# Study Questions: A Nanobody Against a DUF5675 Domain Protein

The target is a bacterial protein containing a DUF5675 domain; the sequence shown may be one domain of it. The site lies mostly on strands, with a few loop residues at its edge. It mixes greasy and aromatic residues (Y4, F8, I20, V23, I135, F140) with positive ones (K11, R104), negative ones (E47, E138) and the polar N6 and H137.

The binder is a nanobody, a single antibody domain that usually grips its target through three loops, CDR1, CDR2 and CDR3, held on a framework. Each question below changes one binder residue in the incumbent, the best design so far. All structures and all verdicts on binding are computed, not measured. Residues are numbered sequentially along each chain.

Target sequence: MKRYVNIFRTKRSDHGTEGILSVGNFSCFTLELPWKDNQPNISCIPEGTYPVSIRISPKYNKVYHVSNVEGRKHILIHSGNLAGNVSKGLKTHVQGCILLGKYRGILVNQKAVLYSRPTVSAFMLFLDFEPFELIIHEAF

Starting nanobody: EVQLVESGGGQVETGGSLRLSCQASGSISKIDNEAWFRQRPGKEREFVATILVKNGYPTYGSSVKGRFTISRDNAKSTVYLQMNSLKPEDTAVYYCYAKWGKKNSWGQGTQVTVSS

Computed backbone of the complex, before any changes:
């Protein structure tokens, strides 16, 4: 049975693109880079629908990989806290990937997602590591 | 263009029930997702529930798990939110959302007030 995971992007700033992830009875916060015209390493990915499946990463072991993103490779859903605009001197833990967290907060004077590693683990366990369709909404 | 109109809001006691409706019009054949969001006074808008039009697949926010049900009448292009076991913290303006292609629409909102 194919699962559908929604991400509703709700705010954008130099601190990142904030959103909410939902699937079944699971939900959490998301954080992605600001939109910079889908440029590799500095932009979040375009809104759309993408197939997602598990891949083995040296850094993350089992991790969800978002496929079929035009002009992008290695887009993962993984742990981390910050996704700021580096051209403005803000910090980021991603180069286009999607961060999950249980709480929103502030780290190093930047908007952040918190409790990220346990949230990613809970998300993957909720889906039993099965593939899904990711639907990204621009819900601003 | 897609237009959305919410209805069914009102005042209810703790533990009560309400059913919200959201009627879509315009380019309704293009709608692929519909959702409910809510905004409590002084708070940011939060996700309540969403439904895929093509297969009726629902998802819910953690704060409403087990108490709220989203459903859709495809013939009437109407999405519903059945709210049971209401609590004072459910007091908010509830907004309907629709995704149609690469675009989205929001309704005007309907007030729900849950009294102690």
């Amino acid at each position: 049975m194919k699962r559908y995971v929604n991400i509703f992007r709700t705010k954008r700033s130099d601190h990142g693109t904030e959103g909410i992830l939902s699937v079944g009875n699971f939900s959490c916060f998301t954080l992605e880079l600001p939109w910079k015209d889908n440029q590799p390493n500095i932009s979040c990915i375009p809104e759309g629908t993408y197939p997602v499946s598990i891949r083995i990463s040296p850094k993350y072991n089992k991790v969800y990989h978002v496929s079929n993103v035009e002009g992008r490779k290695h887009i993962l859903i993984h742990s981390g806290n910050l996704a700021g605009n580096v051209s403005k001197g803000l910090k980021t833990h991603v180069q286009g990937c999607i961060l999950l967290g249980k709480y929103r907060g502030i780290l190093v004077n930047q908007k952040a997602v918190l409790y990220s590693r346990p949230t990613v683990s809970a998300f993957m366990l909720f889906l039993d590591f099965e593939p899904f369709e990711l639907i990204i909404h621009e819900a601003f | 263009e897609v237009q959305l109109v919410e209805s069914g809001g009102g005042q209810v006691e703790t533990g009560g029930s309400l059913r919200l409706s959201c009627q879509a019009s315009g380019s309704i054949s293009k709608i692929d997702n519909e959702a409910w969001f809510r905004q409590r006074p002084g708070k940011e808008r939060e996700f309540v529930a969403t439904i895929l039009v093509k297969n009726g697949y629902p998802t819910y926010g953690s704060s409403v798990k087990g108490r709220f049900t989203i459903s859709r009448d495809n013939a009437k292009s109407t999405v519903y939110l059945q709210m049971n076991s209401l609590k004072p913290e459910d007091t908010a303006v509830y907004y309907c959302y629709a995704k149609w292609g690469k675009k989205n629409s929001w309704g005007q909102g309907t007030q729900v007030t849950v009294s102690s």

## 1. L52M in CDR2

Does the substitution L52M hurt the binder's binding? Yes, the prediction is that it does, plainly, so the starting design remains the incumbent. The binder's L52 packs against the target's Y4. M52 keeps that contact and adds I135, so the contacts don't explain the loss. One possibility is that the more flexible methionine settles less well here.

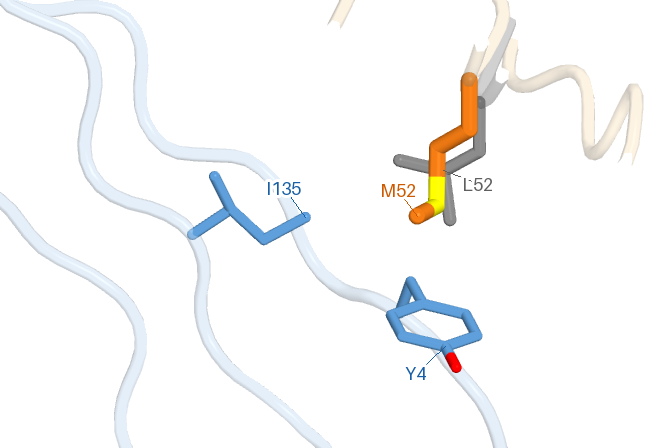
Close-up of L52M, with the old side chain in gray, the new one in orange and the target's Y4 and I135 in blue. Dashes in these pictures mark polar contacts in a single prediction; some don't hold up in repeat predictions, and the text doesn't count them.

## 2. D32S in CDR1

If D32S were adopted, would it be worth keeping for binding purposes? Yes, predicted binding improves, and this design becomes the incumbent. Neither D32 nor S32 has a steady contact with the target, so any benefit must be indirect. In the model, CDR3 shifts: K99 gains a salt bridge with E47 and a hydrogen bond to the backbone of I136, while Y97 trades its contacts with H137 for a hydrogen bond to the backbone of E138. N33 loses its hydrogen bond to N6. Why a change at 32 should cause this is not clear from the contacts.

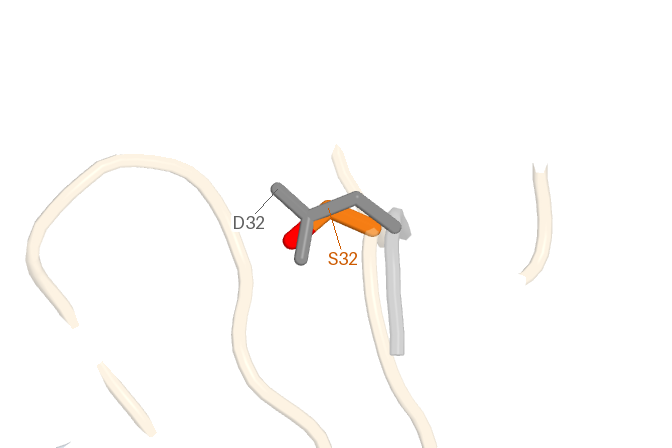
Close-up of D32S, where no target residue is close enough to be drawn.

## 3. K102Y in CDR3

With K102Y, is binding to the target tightened or loosened? Loosened, according to the model, and the incumbent stays. K102 lies against the target's E47, whereas Y102 hardly meets it. A likely reason is charge: lysine is positive and suits a negative glutamate, while tyrosine is neutral. Y97 regains H137 and K99 reaches I135, but K54 leaves Y4 and S62 loses its hydrogen bonds to S27.

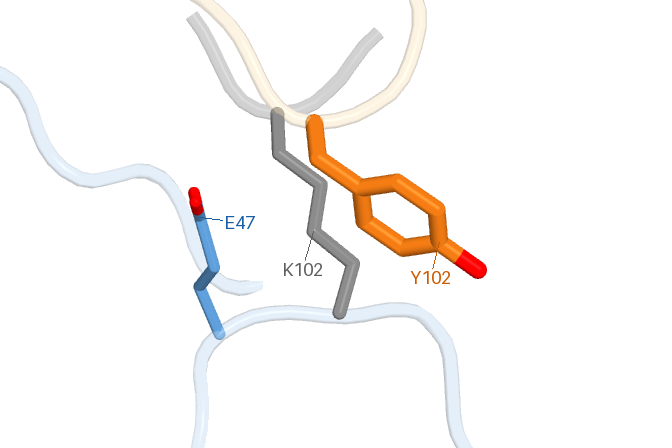
Close-up of K102Y beside the target's E47.

## 4. Y97G in CDR3

I'd be much obliged if you could tell me whether Y97G improves the affinity of this binder for the target. No, predicted affinity drops sharply, and the substitution is not kept. Y97 packs on F8 and A139, and its side chain hydrogen-bonds to the backbone of E138. Glycine has no side chain to do either job, which probably accounts for the fall. The model gives no trustworthy placement for the variant, so its new contacts can't be read.

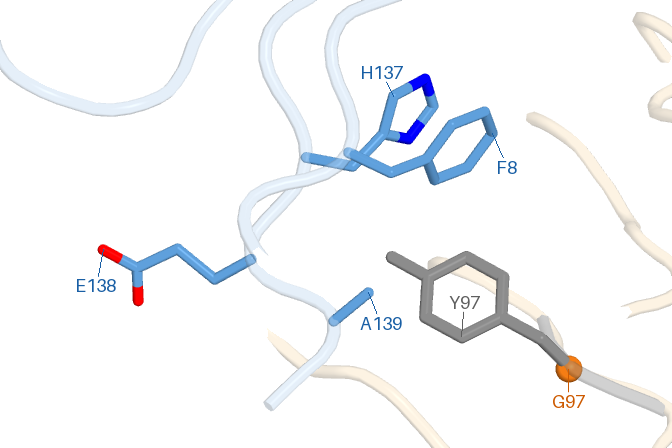
Close-up of Y97G, laid onto the earlier design's pose, with the target's F8, H137, E138 and A139.

## 5. N55R in CDR2

Is this binder improved by N55R? It appears not; predicted binding is about the same, and the incumbent is retained. N55 only grazes the target's Y4. R55 packs on Y4 and hydrogen-bonds to it, but the neighboring K54 loses its own packing there. The gain and the loss may roughly cancel, since both involve the same target residue.

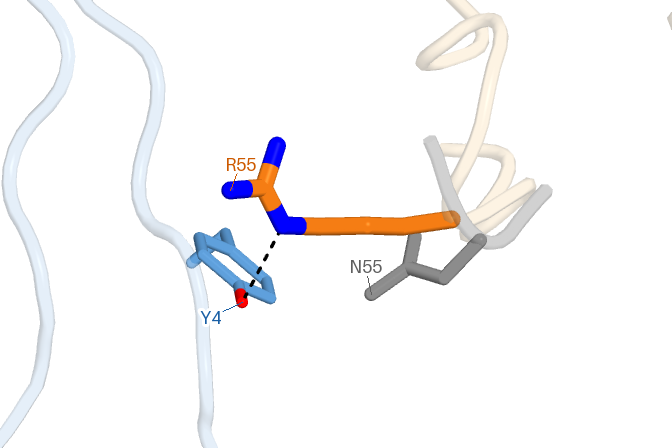
Close-up of N55R beside the target's Y4.

## 6. L52V in CDR2

Does L52V hurt the binder's binding? Yes, and the predicted harm is large, so L52 stays. V52 still packs on Y4, as leucine does. Around it, N33 gains I135 and Y97 gains H137, but K54 leaves Y4, T59 loses its hydrogen bond to S22, and the S62 side chain loses its hydrogen bond to S27. Valine is shorter than leucine and may fill this spot less fully.

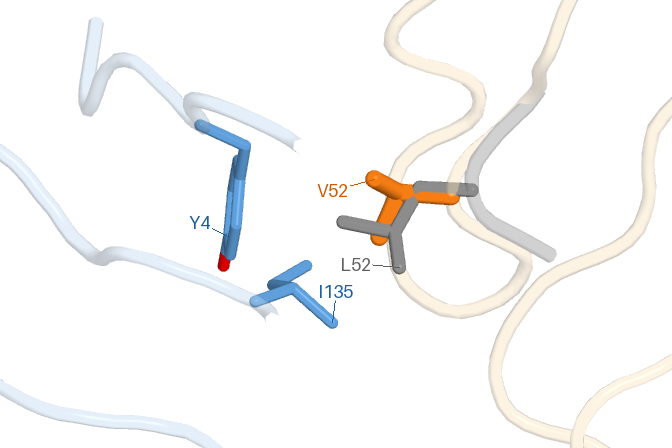
Close-up of L52V with the target's Y4 and I135.

## 7. A35L in CDR1

If A35L were adopted, would it be worth keeping for binding purposes? No, predicted binding declines steeply with it, and the incumbent is unchanged. A35 is a small residue packed against the target's F8. Leucine is just as greasy but much larger, so the likeliest problem is room. No reliable pose emerges for the variant, which leaves that an inference.

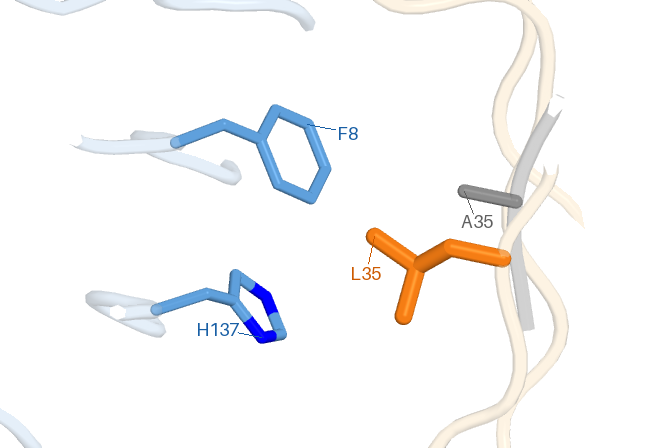
Close-up of A35L with the target's F8 and H137.

## 8. Y57F in CDR2

With Y57F, is binding to the target tightened or loosened? Loosened, and by a wide margin in the prediction; Y57 is kept. The two side chains differ only by tyrosine's hydroxyl group, yet F57 loses the packing on Y4 that Y57 has. Nearby, K54 also leaves Y4, and the backbone hydrogen bonds from Y60 to G24 and from S62 to S27 disappear. New contacts from Y97 to H137 and from K99 to I135 don't make up for this. The hydroxyl seems to matter, though the contacts show no direct partner for it.

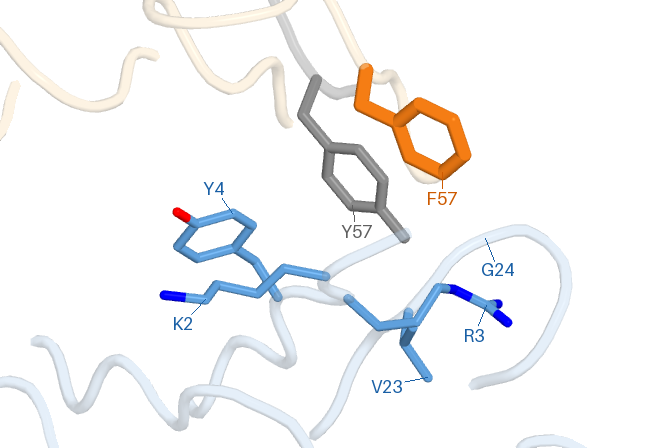
Close-up of Y57F with the target's K2, R3, Y4, V23 and G24.

## 9. L52D in CDR2

I'd be much obliged if you could tell me whether L52D improves the affinity of this binder for the target. No, predicted affinity falls heavily, and the design is set aside. L52 packs on Y4, while D52 has only marginal contact with Y4 and I135. Aspartate is charged and shorter, a poor match for a greasy patch. K54's packing on Y4 and T59's hydrogen bond to S22 go as well.

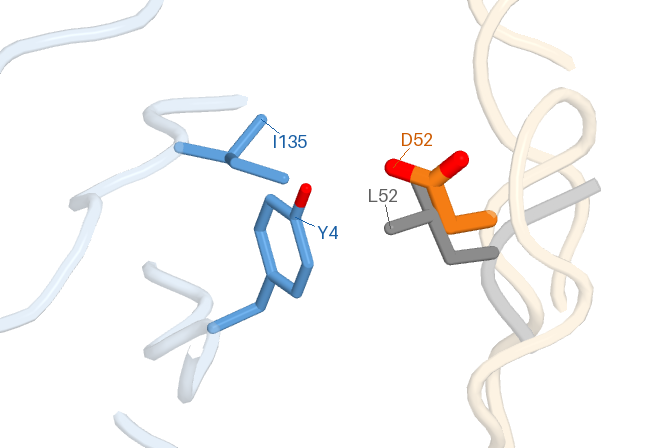
Close-up of L52D with the target's Y4 and I135.

## 10. Y97N in CDR3

Is this binder improved by Y97N? It appears not; predicted binding worsens greatly, and Y97 remains. Asparagine can form hydrogen bonds, but it is smaller and has no aromatic ring to lay against F8 and A139. That loss of greasy surface is the probable cause. The variant's own pose is too uncertain to check.

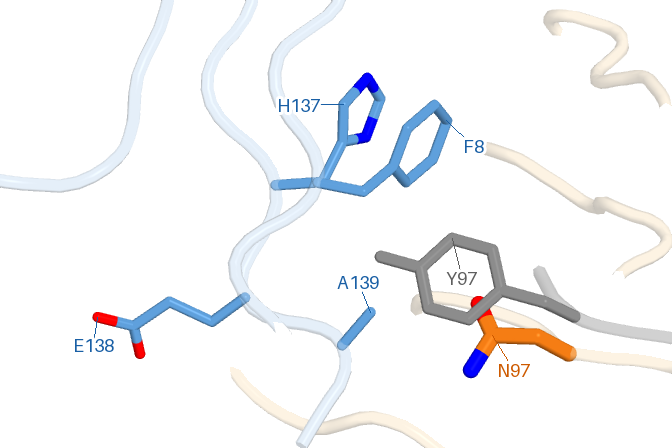
Close-up of Y97N with the target's F8, H137, E138 and A139.

## 11. A35E in CDR1

Does A35E hurt the binder's binding? Yes, very much so in the prediction, and the incumbent stands. Alanine's small, greasy side chain sits against F8. Glutamate is both larger and negatively charged, so it probably suits that spot on neither count. Again, the model offers no dependable pose for the new side chain.

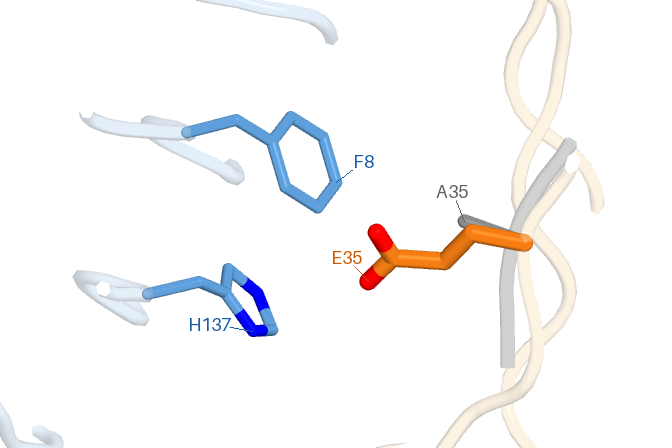
Close-up of A35E with the target's F8 and H137.

## 12. Y97K in CDR3

If Y97K were adopted, would it be worth keeping for binding purposes? No, predicted binding declines severely, and the substitution is dropped. Lysine is long, but it is charged and lacks a ring, so it presumably can't replace tyrosine's packing on F8 and A139. The negative E138 nearby doesn't rescue it. The variant's placement is not reliable enough to say more.

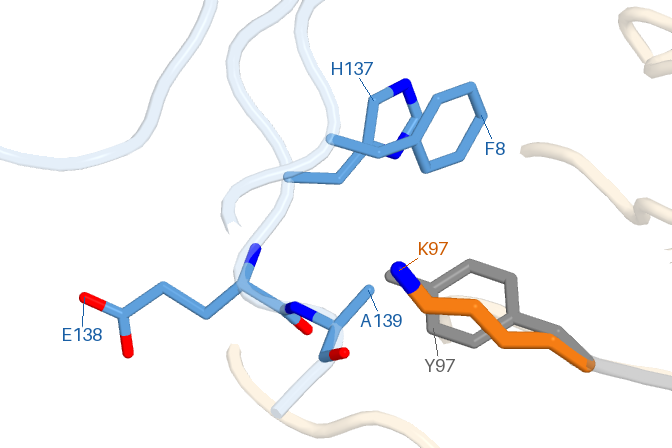
Close-up of Y97K, laid onto the earlier design's pose, with the target's F8, H137, E138 and A139.

## 13. Y57R in CDR2

With Y57R, is binding to the target tightened or loosened? Loosened, by the model's reckoning, so Y57 stays. R57 gives up the packing on Y4 for a hydrogen bond to the backbone of K2. K54 also leaves Y4, the S62 side chain loses S27, and Y97 swaps its bond to E138 for one to H137. Arginine has no aromatic ring to offer Y4, which may be why the new bond is not enough.

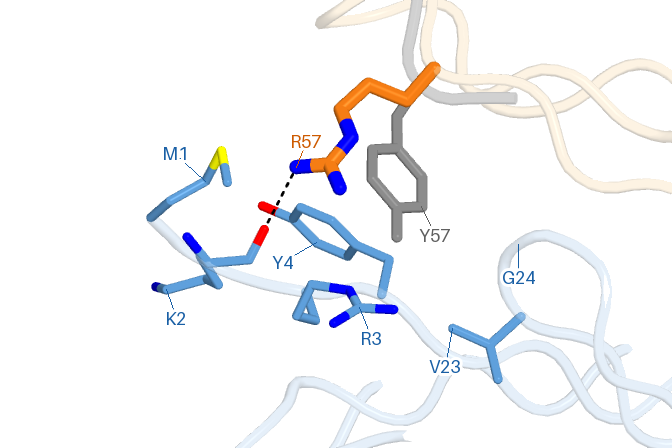
Close-up of Y57R with the target's M1, K2, R3, Y4, V23 and G24.

## 14. L52S in CDR2

I'd be much obliged if you could tell me whether L52S improves the affinity of this binder for the target. No, predicted affinity drops a long way, and L52 is retained. Serine is small and polar, so it likely gives up most of the greasy surface that leucine presents to Y4. No trustworthy pose is available to confirm it.

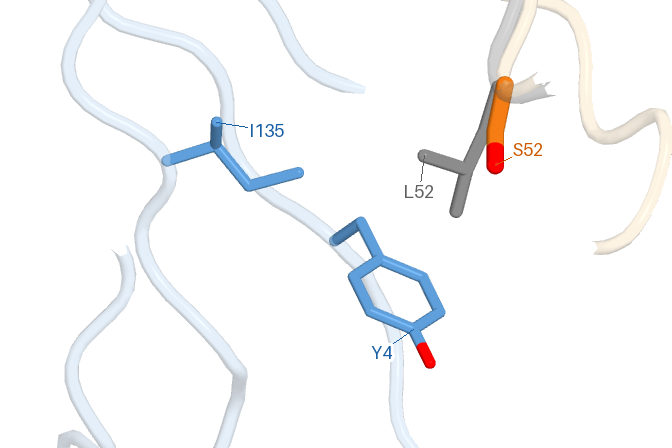
Close-up of L52S with the target's Y4 and I135.

## 15. N55S in CDR2

Is this binder improved by N55S? It appears not; predicted binding is much worse, and the incumbent is kept. N55 touches Y4 only lightly, and the shorter S55 has no steady contact at all. K54 leaves Y4, and S62 loses its hydrogen bonds to S27. The K54 loss alone can't be the explanation, because N55R shares it and holds level. So large a fall is not fully explained by the contacts.

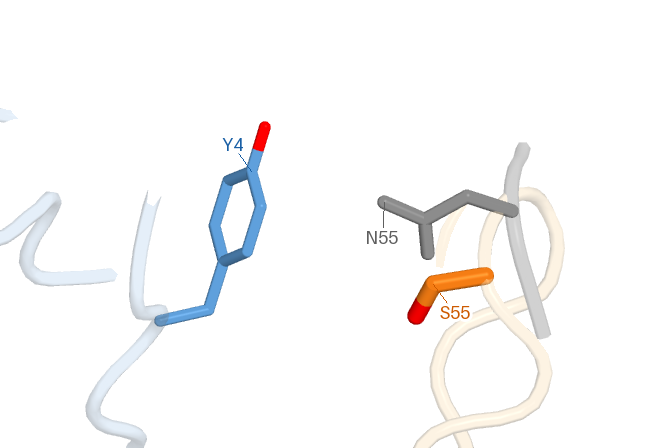
Close-up of N55S beside the target's Y4.

## 16. N33V in CDR1

Does N33V hurt the binder's binding? No, it is predicted to help, and this design becomes the new incumbent. N33 packs on H137; V33 keeps that contact and adds F8. Valine is greasy where asparagine is polar, which probably suits F8 better. There is a cost: K99 loses its hydrogen bond to the backbone of I136 and its packing on H137.

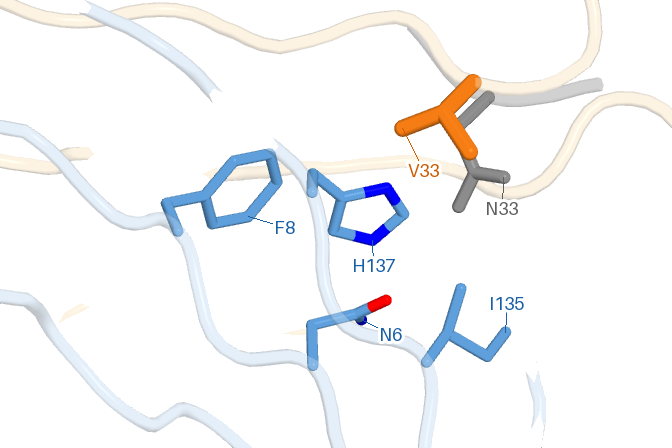
Close-up of N33V with the target's N6, F8, I135 and H137.

## 17. N104Y in CDR3

If N104Y were adopted, would it be worth keeping for binding purposes? Yes, predicted binding improves, and the design takes over as the incumbent. N104 makes one side-chain hydrogen bond to the backbone of E138. Y104 gives that up and packs on E138, A139 and F140 instead. The broad aromatic side chain plausibly covers more of this edge. K99 also regains its bond to the backbone of I136 and gains one to H137, while Y97 now packs on E138.

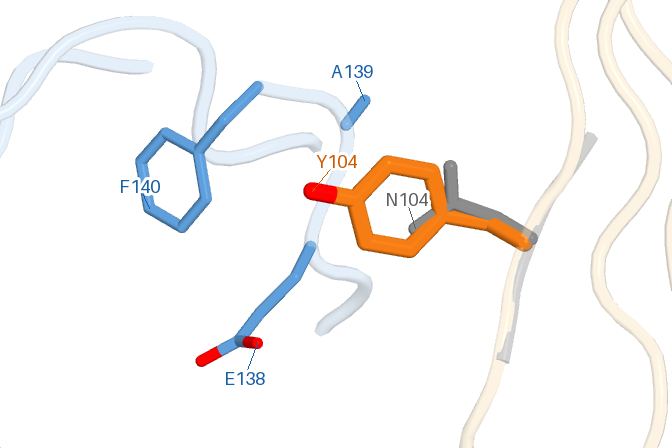
Close-up of N104Y with the target's E138, A139 and F140.

## 18. T50M in CDR2

With T50M, is binding to the target tightened or loosened? Loosened, and strongly, in the prediction; T50 stays. M50 keeps T50's packing on F8 and adds N6, and K102 forms a salt bridge with E47. Yet V33 and A35 both lose F8, and Y97 loses its packing on E138. The larger methionine may be crowding its neighbors away from F8.

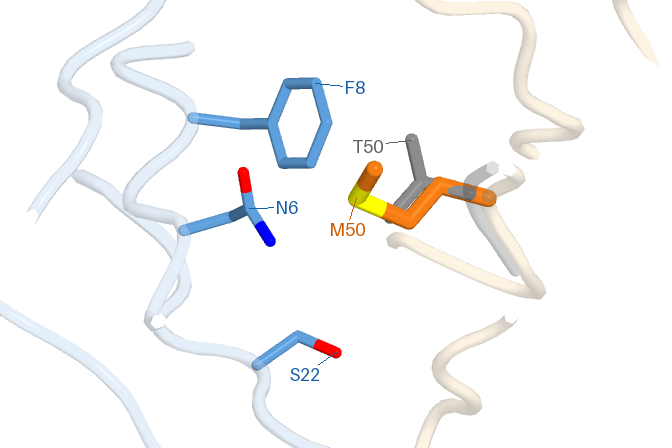
Close-up of T50M with the target's N6, F8 and S22.

## The final design

The best design overall is the incumbent from question 17, carrying D32S/N33V/N104Y. Its predicted binding is far better than the starting design's.

Final nanobody: EVQLVESGGGQVETGGSLRLSCQASGSISKISVEAWFRQRPGKEREFVATILVKNGYPTYGSSVKGRFTISRDNAKSTVYLQMNSLKPEDTAVYYCYAKWGKKYSWGQGTQVTVSS

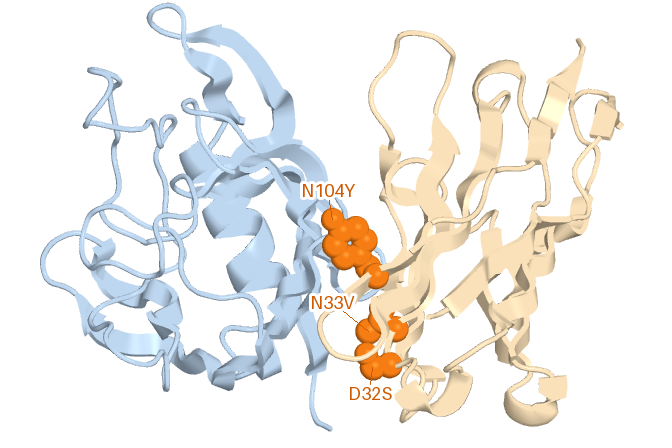
The whole final complex, with the target in pale blue, the binder in pale orange and the side chains that differ from the start as orange spheres.

## What does this target want from a binder?

The predictions favor close, greasy cover over F8. Position 35 should stay small, since both larger replacements fail badly, and threonine at 50 is preferred to bulkier methionine. Valine at 33 does better than asparagine.

Position 97 calls for tyrosine: glycine, asparagine and lysine all do far worse. At 104, tyrosine's broad packing over E138, A139 and F140 is favored over asparagine's single hydrogen bond.

Against Y4, leucine is the best of the five residues tried at 52; methionine costs less than valine, serine or aspartate. Position 57 favors tyrosine, with both its ring and its hydroxyl, over phenylalanine or arginine. Position 55 accepts asparagine or arginine, but not serine.

Near E47, lysine at 102 is favored over tyrosine, although the final model shows no steady contact there. Serine at 32 is favored over aspartate for reasons the contacts leave open. E44, which pairs with K11 and R104, looks useful but is never varied.

What to avoid, then, is bulk at 35 and 50, loss of the ring at 97, and small or charged residues at 52. A new contact is no guarantee either: several substitutions gain one and are still predicted to bind worse.